# Redesigning a minibinder against a HEAT repeat protein

The target is a HEAT repeat domain-containing protein from Oscillatoriales.

Target sequence: MIEDKSVKTSNVQNSVISTGNVVGNITNTHSTSAQQKNLTEAAAEIQQLLAQLSQSYPTTTAKEKRDLAIKAIEEIDKNPDIKAKVINALRAGGTAALMELINNPVVRILTPMLDSLLEDAN

Starting binder: SAAEENARELEHAANLIAKFILRLLRRKYSGRRLRRALRRRVRRAVKAAAKFEGVSDADVKKVIRKVIRKALKKIQ

Modelled complex:
């Protein structure tokens, strides 16, 4: 058995420094091919939106990055097409899996806001 | 101090979270149902956000109380 305690979604190595806590092993979240596609598409939409907002808003401090994440959720709520993709991904794979694919620890505030968005849609 | 600054930062984020949650809930609820749902959802969301901010439980409770009070005033 390979002893890899450092766990990420994609990876088999155990380094590192940064990740004692990513240590949820990758295999702990099983998803079908369709679920994975939904999650990947939603993560890409959120990553693109964050990148676009970063062109207009400062992102230097942790506060600024949190504000950016909140702006991103507000934009998702306003855009029915993106919102539907995000909701479908949340229903299929859950918020934790989506946040893992977004892979941006500075915007962790998205987690409770995505949970709220999902709860509102249900 | 660092603790006070962390609490102020959480309060700022919590107000934005509460504003967003209120906008969502107003689409479905009014009156007493709205107020109850707002208290529940904001408390849960701010506690989750506080997990990442290094804010004491006592300060988190203060932030939650302030933020909910402010959001409830908007409902009238």
């Amino acid at each position: 058995m390979i002893e890899d305690k450092s766990v990420k979604t994609s990876n088999v190595q155990n380094s590192v420094i940064s990740t004692g806590n990513v240590v949820g092993n990758i295999t702990n979240t099983h998803s079908t091919s369709a679920q994975q596609k939904n999650l990947t598409e939603a993560a890409a939409e959120i990553q693109q939106l964050l990148a676009q907002l970063s062109q207009s808003y400062p992102t230097t401090t942790a506060k600024e990055k949190r504000d950016l994440a909140i702006k991103a959720i507000e934009e998702i709520d306003k855009n029915p097409d993106i919102k539907a993709k995000v909701i479908n991904a949340l229903r299929a794979g859950g918020t934790a899996a989506l946040m893992e694919l977004i892979n941006n620890p500075v915007v962790r505030i998205l987690t409770p806001m995505l949970d709220s968005l999902l709860e509102d849609a249900n | 101090s660092a603790a006070e600054e962390n609490a102020r930062e959480l309060e700022h984020a919590a107000n934005l979270i509460a504003k967003f949650i209120l906008r969502l809930l107003r689409r479905k609820y009014s009156g007493r149902r709205l107020r109850r749902a707002l208290r529940r959802r904001v408390r849960r969301a701010v506690k989750a956000a506080a997990k990442f901010e290094g804010v004491s439980d006592a300060d988190v409770k203060k932030v939650i109380r302030k933020v909910i009070r402010k959001a409830l005033k908007k409902i009238q």

Every structure and binding outcome here is a computed prediction, with no affinity measurement behind it.

## Round 1: R40M

Q: What does R40M, on binder helix 2, do?

A: Predicted binding is essentially unchanged, so the starting binder remains the working design. Arginine forms a salt bridge with target E119, while methionine finds no lasting partner. That bridge appears dispensable.

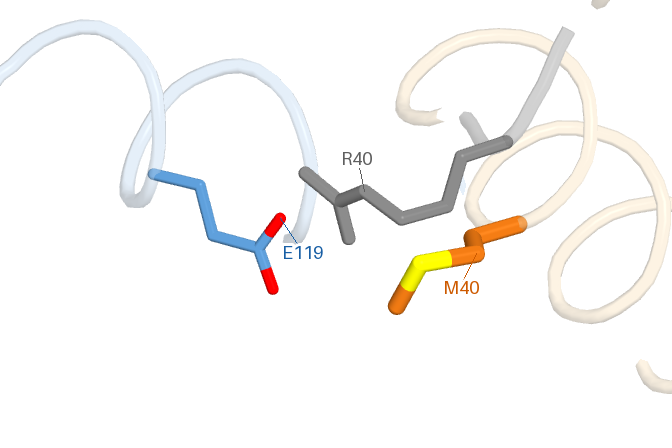
R40M beside target E119, with the old side chain gray, the new one orange and the target's residues blue. Dashes in these pictures mark polar contacts in a single prediction; the text goes by what most predictions agree on, which may be fewer bonds.

## Round 2: E9D

Q: Does shortening an acid on helix 1 with E9D matter?

A: Predicted binding holds level, and E9 stays. The salt bridge to target R66 gives way to a backbone hydrogen bond with the same residue, apparently an even trade.

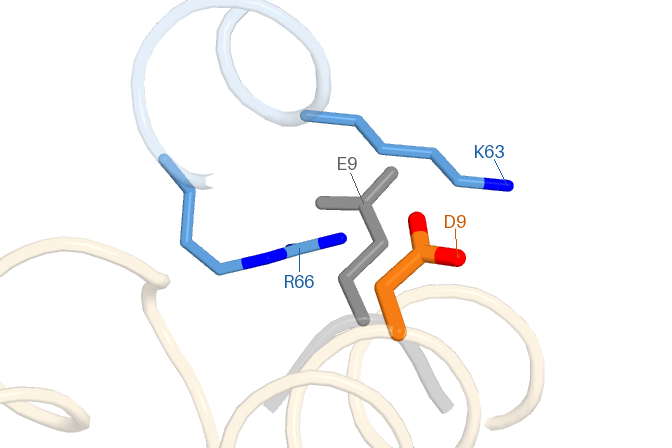
E9D with target K63 and R66.

## Round 3: E9Q

Q: What if E9Q removes that charge?

A: Again predicted binding is about the same, and the replacement is not kept. Glutamine exchanges the bridge for a backbone hydrogen bond with target R66 and rests against target K63. Position 9 seems not to require a charge.

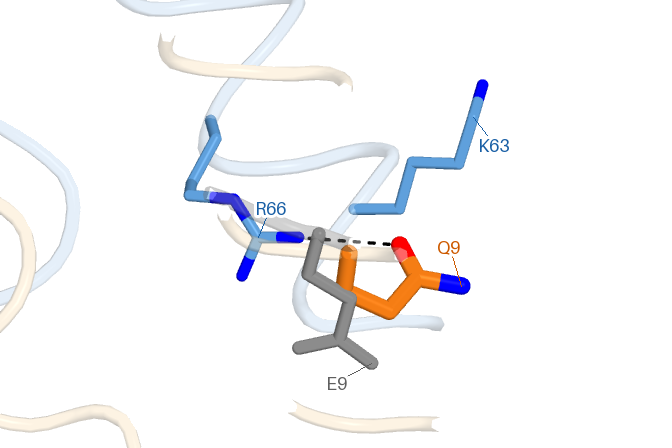
E9Q with target K63 and R66.

## Round 4: E9S, A45Y, F52H

Q: How does E9S fare alongside A45Y and F52H on helix 2?

A: The set is predicted to destabilize the complex and is dropped. Beforehand, binder E9 pairs with target R66, A45 grazes target P112, and F52 lies against target R108. The variant cannot be placed reliably, so contacts cannot explain the loss or single out a replacement.

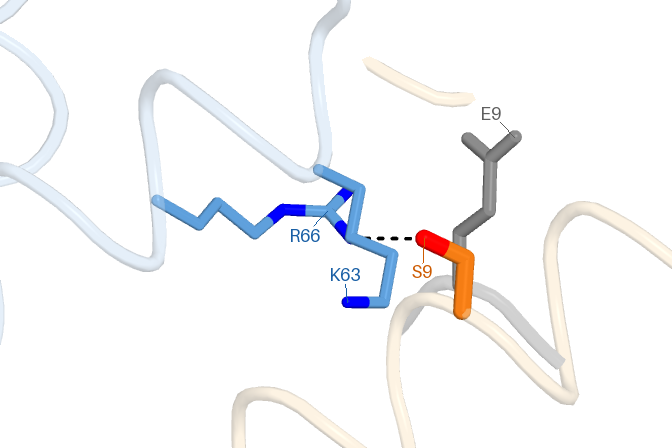
E9S with target K63 and R66.

## Round 5: H12L

Q: What follows from H12L on helix 1?

A: Predicted binding is greatly improved, and this becomes the working design. Histidine's hydrogen bond to target D67 is replaced by leucine packing against target R66. Arginine has a long hydrocarbon stem, which plausibly suits a nonpolar neighbour. The gain comes even though binder I17 leaves target I109 and binder E53 loses its bridge to R66.

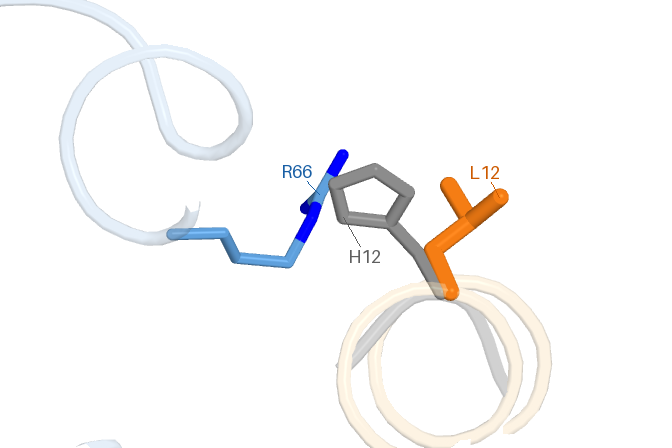
H12L near target R66, with the old binder laid onto the new pose.

## Round 6: A13N, L24Q, A58R

Q: What about A13N and L24Q on helix 1, with A58R on helix 3?

A: They leave predicted binding much as it is, and none is adopted. N13 adds a hydrogen bond to target R66 and touches target I109. Q24 hydrogen-bonds to target S116 and still meets D120, but gives up leucine's contact with target L117. Position 58 engages nothing in either form. The gains and losses may cancel.

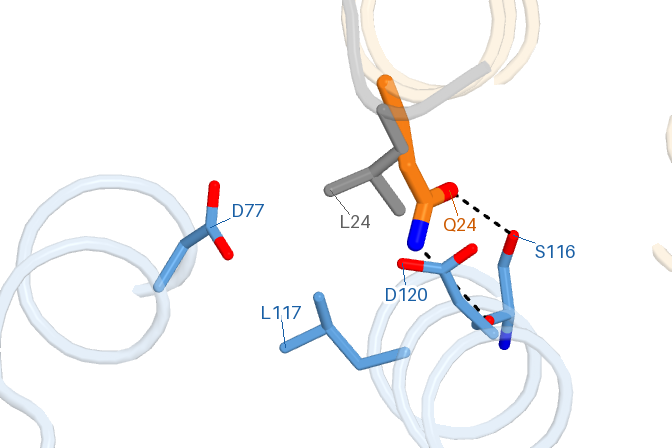
L24Q among target D77, S116, L117 and D120.

## Round 7: R41M

Q: How does the complex respond to R41M on helix 2?

A: Predicted binding is sharply reduced, so R41 stays. Arginine bridges to target E119 and hydrogen-bonds to the backbone of target S116. Methionine touches both but can make neither interaction, which probably accounts for the loss in this working design.

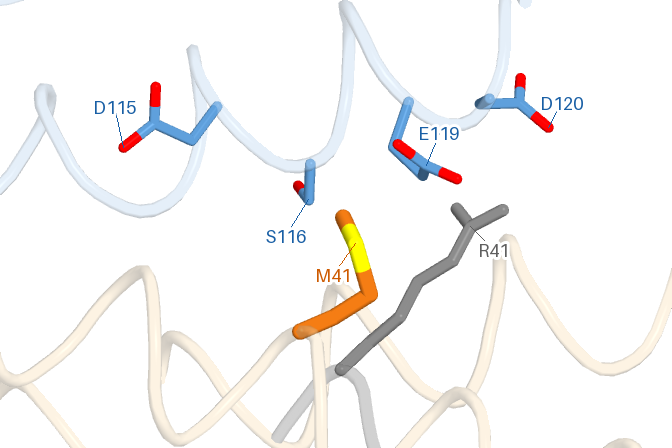
R41M with target D115, S116, E119 and D120.

## Round 8: A13Q, L16W, F20N

Q: Suppose helix 1 takes A13Q, L16W and F20N together?

A: They are predicted to destabilize the complex severely and are discarded. The original residues cover target R66, I70, I73 and M113, while the variant has no dependable placement. Added bulk and polarity may disrupt this largely nonpolar fit, though the individual effects cannot be separated.

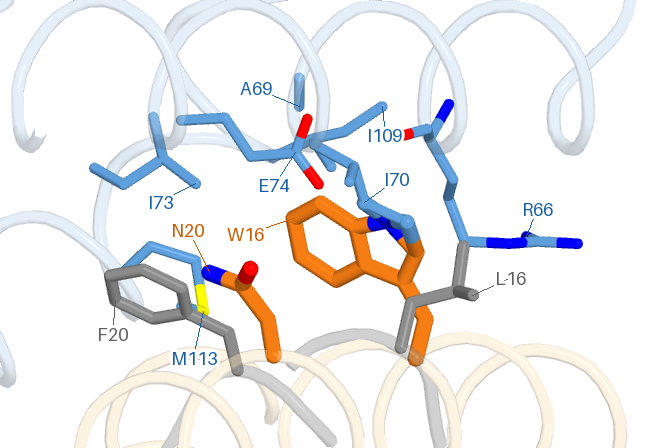
L16W and F20N with target residues including R66, I70, I73 and M113.

## Round 9: E53H

Q: What comes of E53H on helix 2?

A: Predicted binding is improved, and H53 joins the working design. Neither side chain holds a steady contact here, so contacts do not explain the gain. Removing a negative charge may help against an acid-rich target, but that is conjecture.

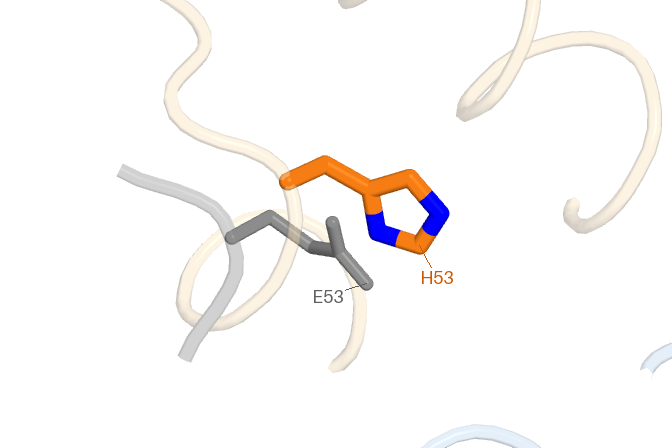
E53H, with no target residue near enough to draw.

## Round 10: E9I, A13M, A49M

Q: What happens with E9I and A13M on helix 1, plus A49M on helix 2?

A: A large reduction in predicted binding rules the set out. Binder E9 and A13 start out against target R66, and A49 just reaches target P112. No trustworthy arrangement emerges afterwards. Crowding at the alanine sites is possible but unproven.

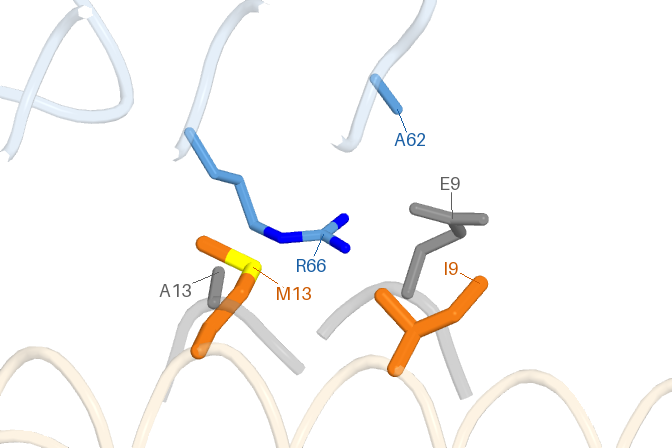
A13M and E9I with target A62 and R66.

## Round 11: F20L

Q: What does F20L, on helix 1, change?

A: It is predicted to destabilize the complex strongly, and F20 is retained. Both side chains meet target I73 and M113, although binder F52 loses touch with target M99. The broad ring probably fills this hydrophobic patch more completely than leucine.

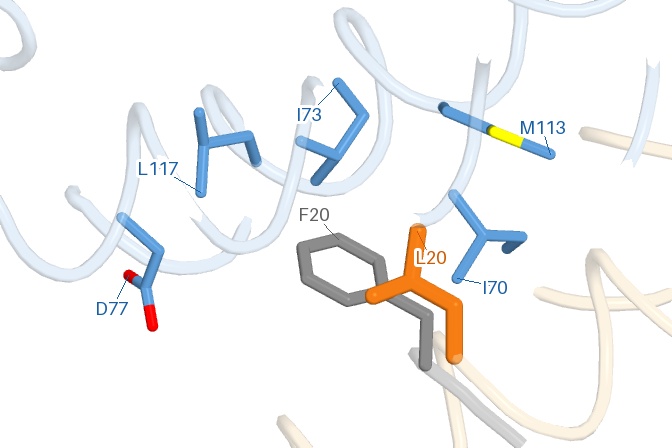
F20L among target I70, I73, D77, M113 and L117.

## Round 12: L16Y

Q: And L16Y, one turn away on helix 1?

A: Predicted binding falls steeply, so leucine stays. L16 lies against target R66 and I70, whereas tyrosine keeps only I70. Binder F52 also parts from target M99. A rigid, hydroxyl-tipped ring may fit this space poorly.

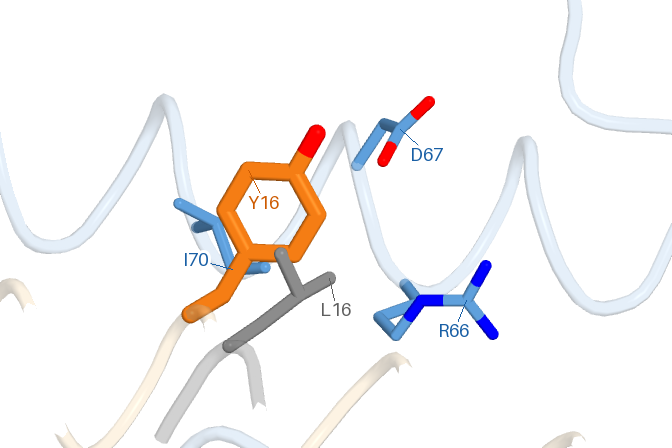
L16Y with target R66, D67 and I70.

## Round 13: A48L

Q: What is the effect of A48L on helix 2?

A: This replacement is predicted to stabilize the complex and is carried forward. Alanine only brushes target P112, while leucine settles against P112 and D115, probably filling spare room. Nearby, binder R44 gains a salt bridge to target D115, and binder R41 loses its bridge to target E119.

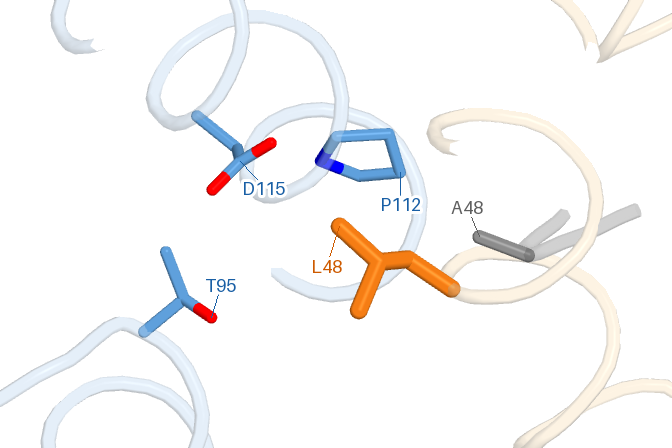
A48L with target T95, P112 and D115.

## Round 14: I21F

Q: How does I21F on helix 1 turn out?

A: Predicted binding is greatly reduced, and I21 remains. Phenylalanine keeps isoleucine's contact with target S116 and adds M113. However, binder R44 loses its bridge to target E119, which binder R40 and R41 take up, and L48 leaves target D115. The ring may be disturbing how helix 2 sits.

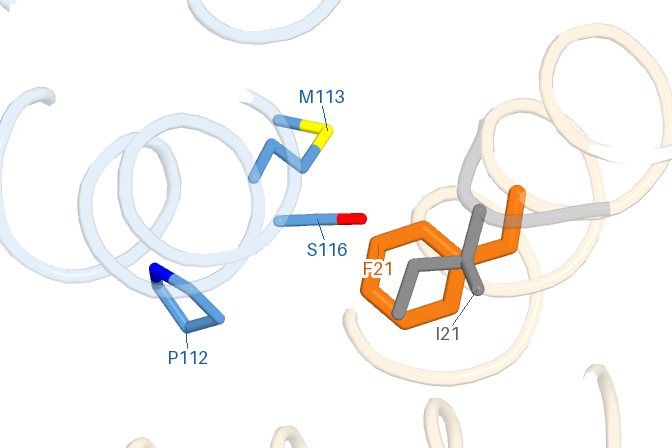
I21F with target P112, M113 and S116.

## Round 15: R8T

Q: Does R8T on helix 1 make a difference?

A: Predicted binding barely moves, and R8 stays. Neither residue engages the target consistently, which fits the neutral result.

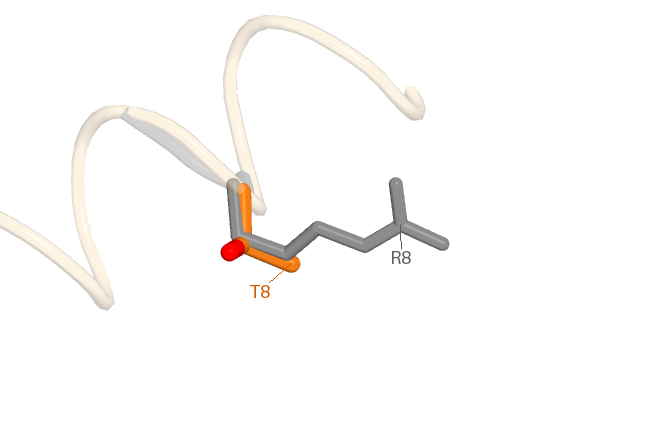
R8T, with no target residue within drawing range.

## Round 16: L22V, R41M, F52L

Q: What results from L22V on helix 1, with R41M and F52L on helix 2?

A: Together they improve predicted binding, and all enter the working design. L52 keeps phenylalanine's contacts with target M99 and R108 and adds T111 and P112. Position 41 moves from target E119 to S116, while position 22 still has no partner. Binder A13, A49 and H53 now meet target I109, P112 and R108, respectively.

R41M alone was costly in round 7. It may cost less now that R41 has already lost its salt bridge, or its companions may compensate. No single replacement can take the credit.

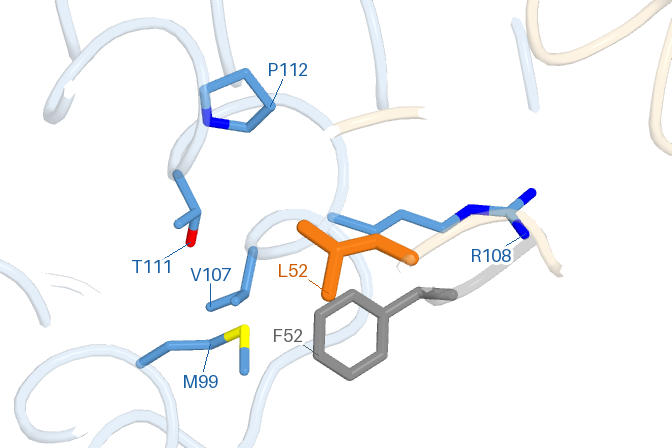
F52L among target M99, V107, R108, T111 and P112.

## Round 17: A49L

Q: What does A49L on helix 2 bring?

A: It is predicted to destabilize the complex markedly and is rejected. Alanine sits against target P112, but leucine holds no stable contact. The binder shifts, and its L12 and L16 come off target R66. There is probably room here only for a small residue.

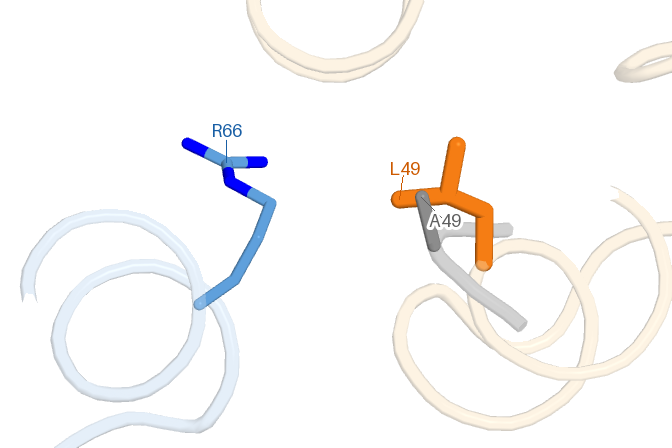
A49L with target R66, the old binder overlaid on the new pose.

## Round 18: R27H

Q: Where does R27H on helix 1 lead?

A: Predicted binding is much reduced, so arginine is kept. R27 bridges to target D77 despite the nearby positive charge of target K83. Histidine, shorter and mostly neutral, finds no partner, and the binder moves, pulling L12 and L16 from target R66. The bridge seems to help position the helix.

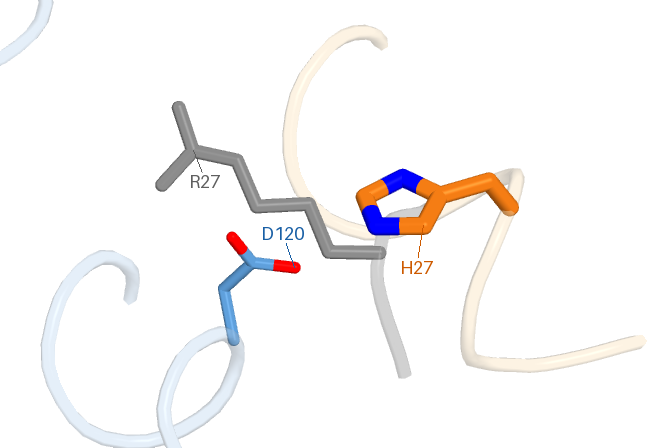
R27H with target D120, the old binder overlaid on the new pose.

## Round 19: F20V

Q: What happens with F20V on helix 1?

A: Predicted binding drops heavily, and F20 stays. Phenylalanine spans target I73, D77 and M113, whereas valine meets I70 and M113 in a shifted pose. Binder E9 and L12 lose their hold on target R66. As with F20L, a smaller hydrophobic side chain seems unable to stand in for the ring.

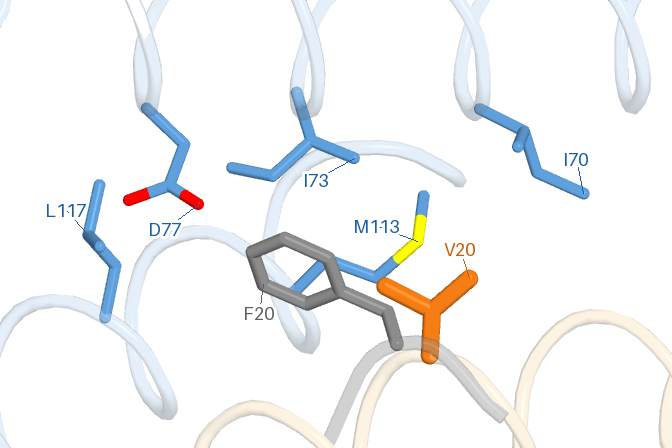
F20V among target I70, I73, D77, M113 and L117.

## What this target wants

The best design carries H12L, L22V, R41M, A48L, F52L and E53H. Its predicted binding is greatly improved over the start, and its interface is modelled with confidence.

Final binder: SAAEENARELELAANLIAKFIVRLLRRKYSGRRLRRALRRMVRRAVKLAAKLHGVSDADVKKVIRKVIRKALKKIQ

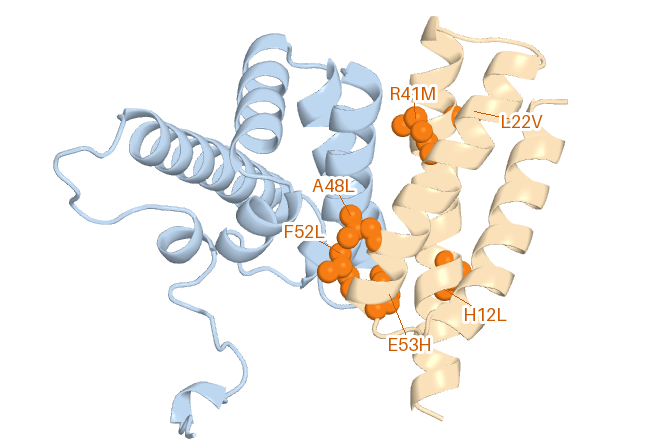
The final complex, with the target pale blue, the binder pale orange and side chains that differ from the start as orange spheres.

On binder helix 1, the predictions favor a closely fitted nonpolar face: leucines at 12 and 16 against target R66, with L16 also reaching I70, phenylalanine at 20 over target I73 and M113, and isoleucine at 21 by target S116. On helix 2, they favor leucine at 48 and alanine at 49 around target P112. L52 and M41 also pack against the target, but are supported only as part of a combination.

Around this core, the favored design sets basic residues against the target's acids. Binder R27 pairing with target D77 appears especially important, and binder R44 bridges target D115 and E119, though it is never tested directly. The charges at binder positions 9 and 40 seem optional, and histidine is preferred to glutamate at 53.

The predictions argue against shrinking binder F20, replacing R27 with histidine, enlarging A49, or putting aromatic rings at 16 or 21. They favor added bulk where there appears to be a gap, as at 48, but not where alanine already fits, as at 49.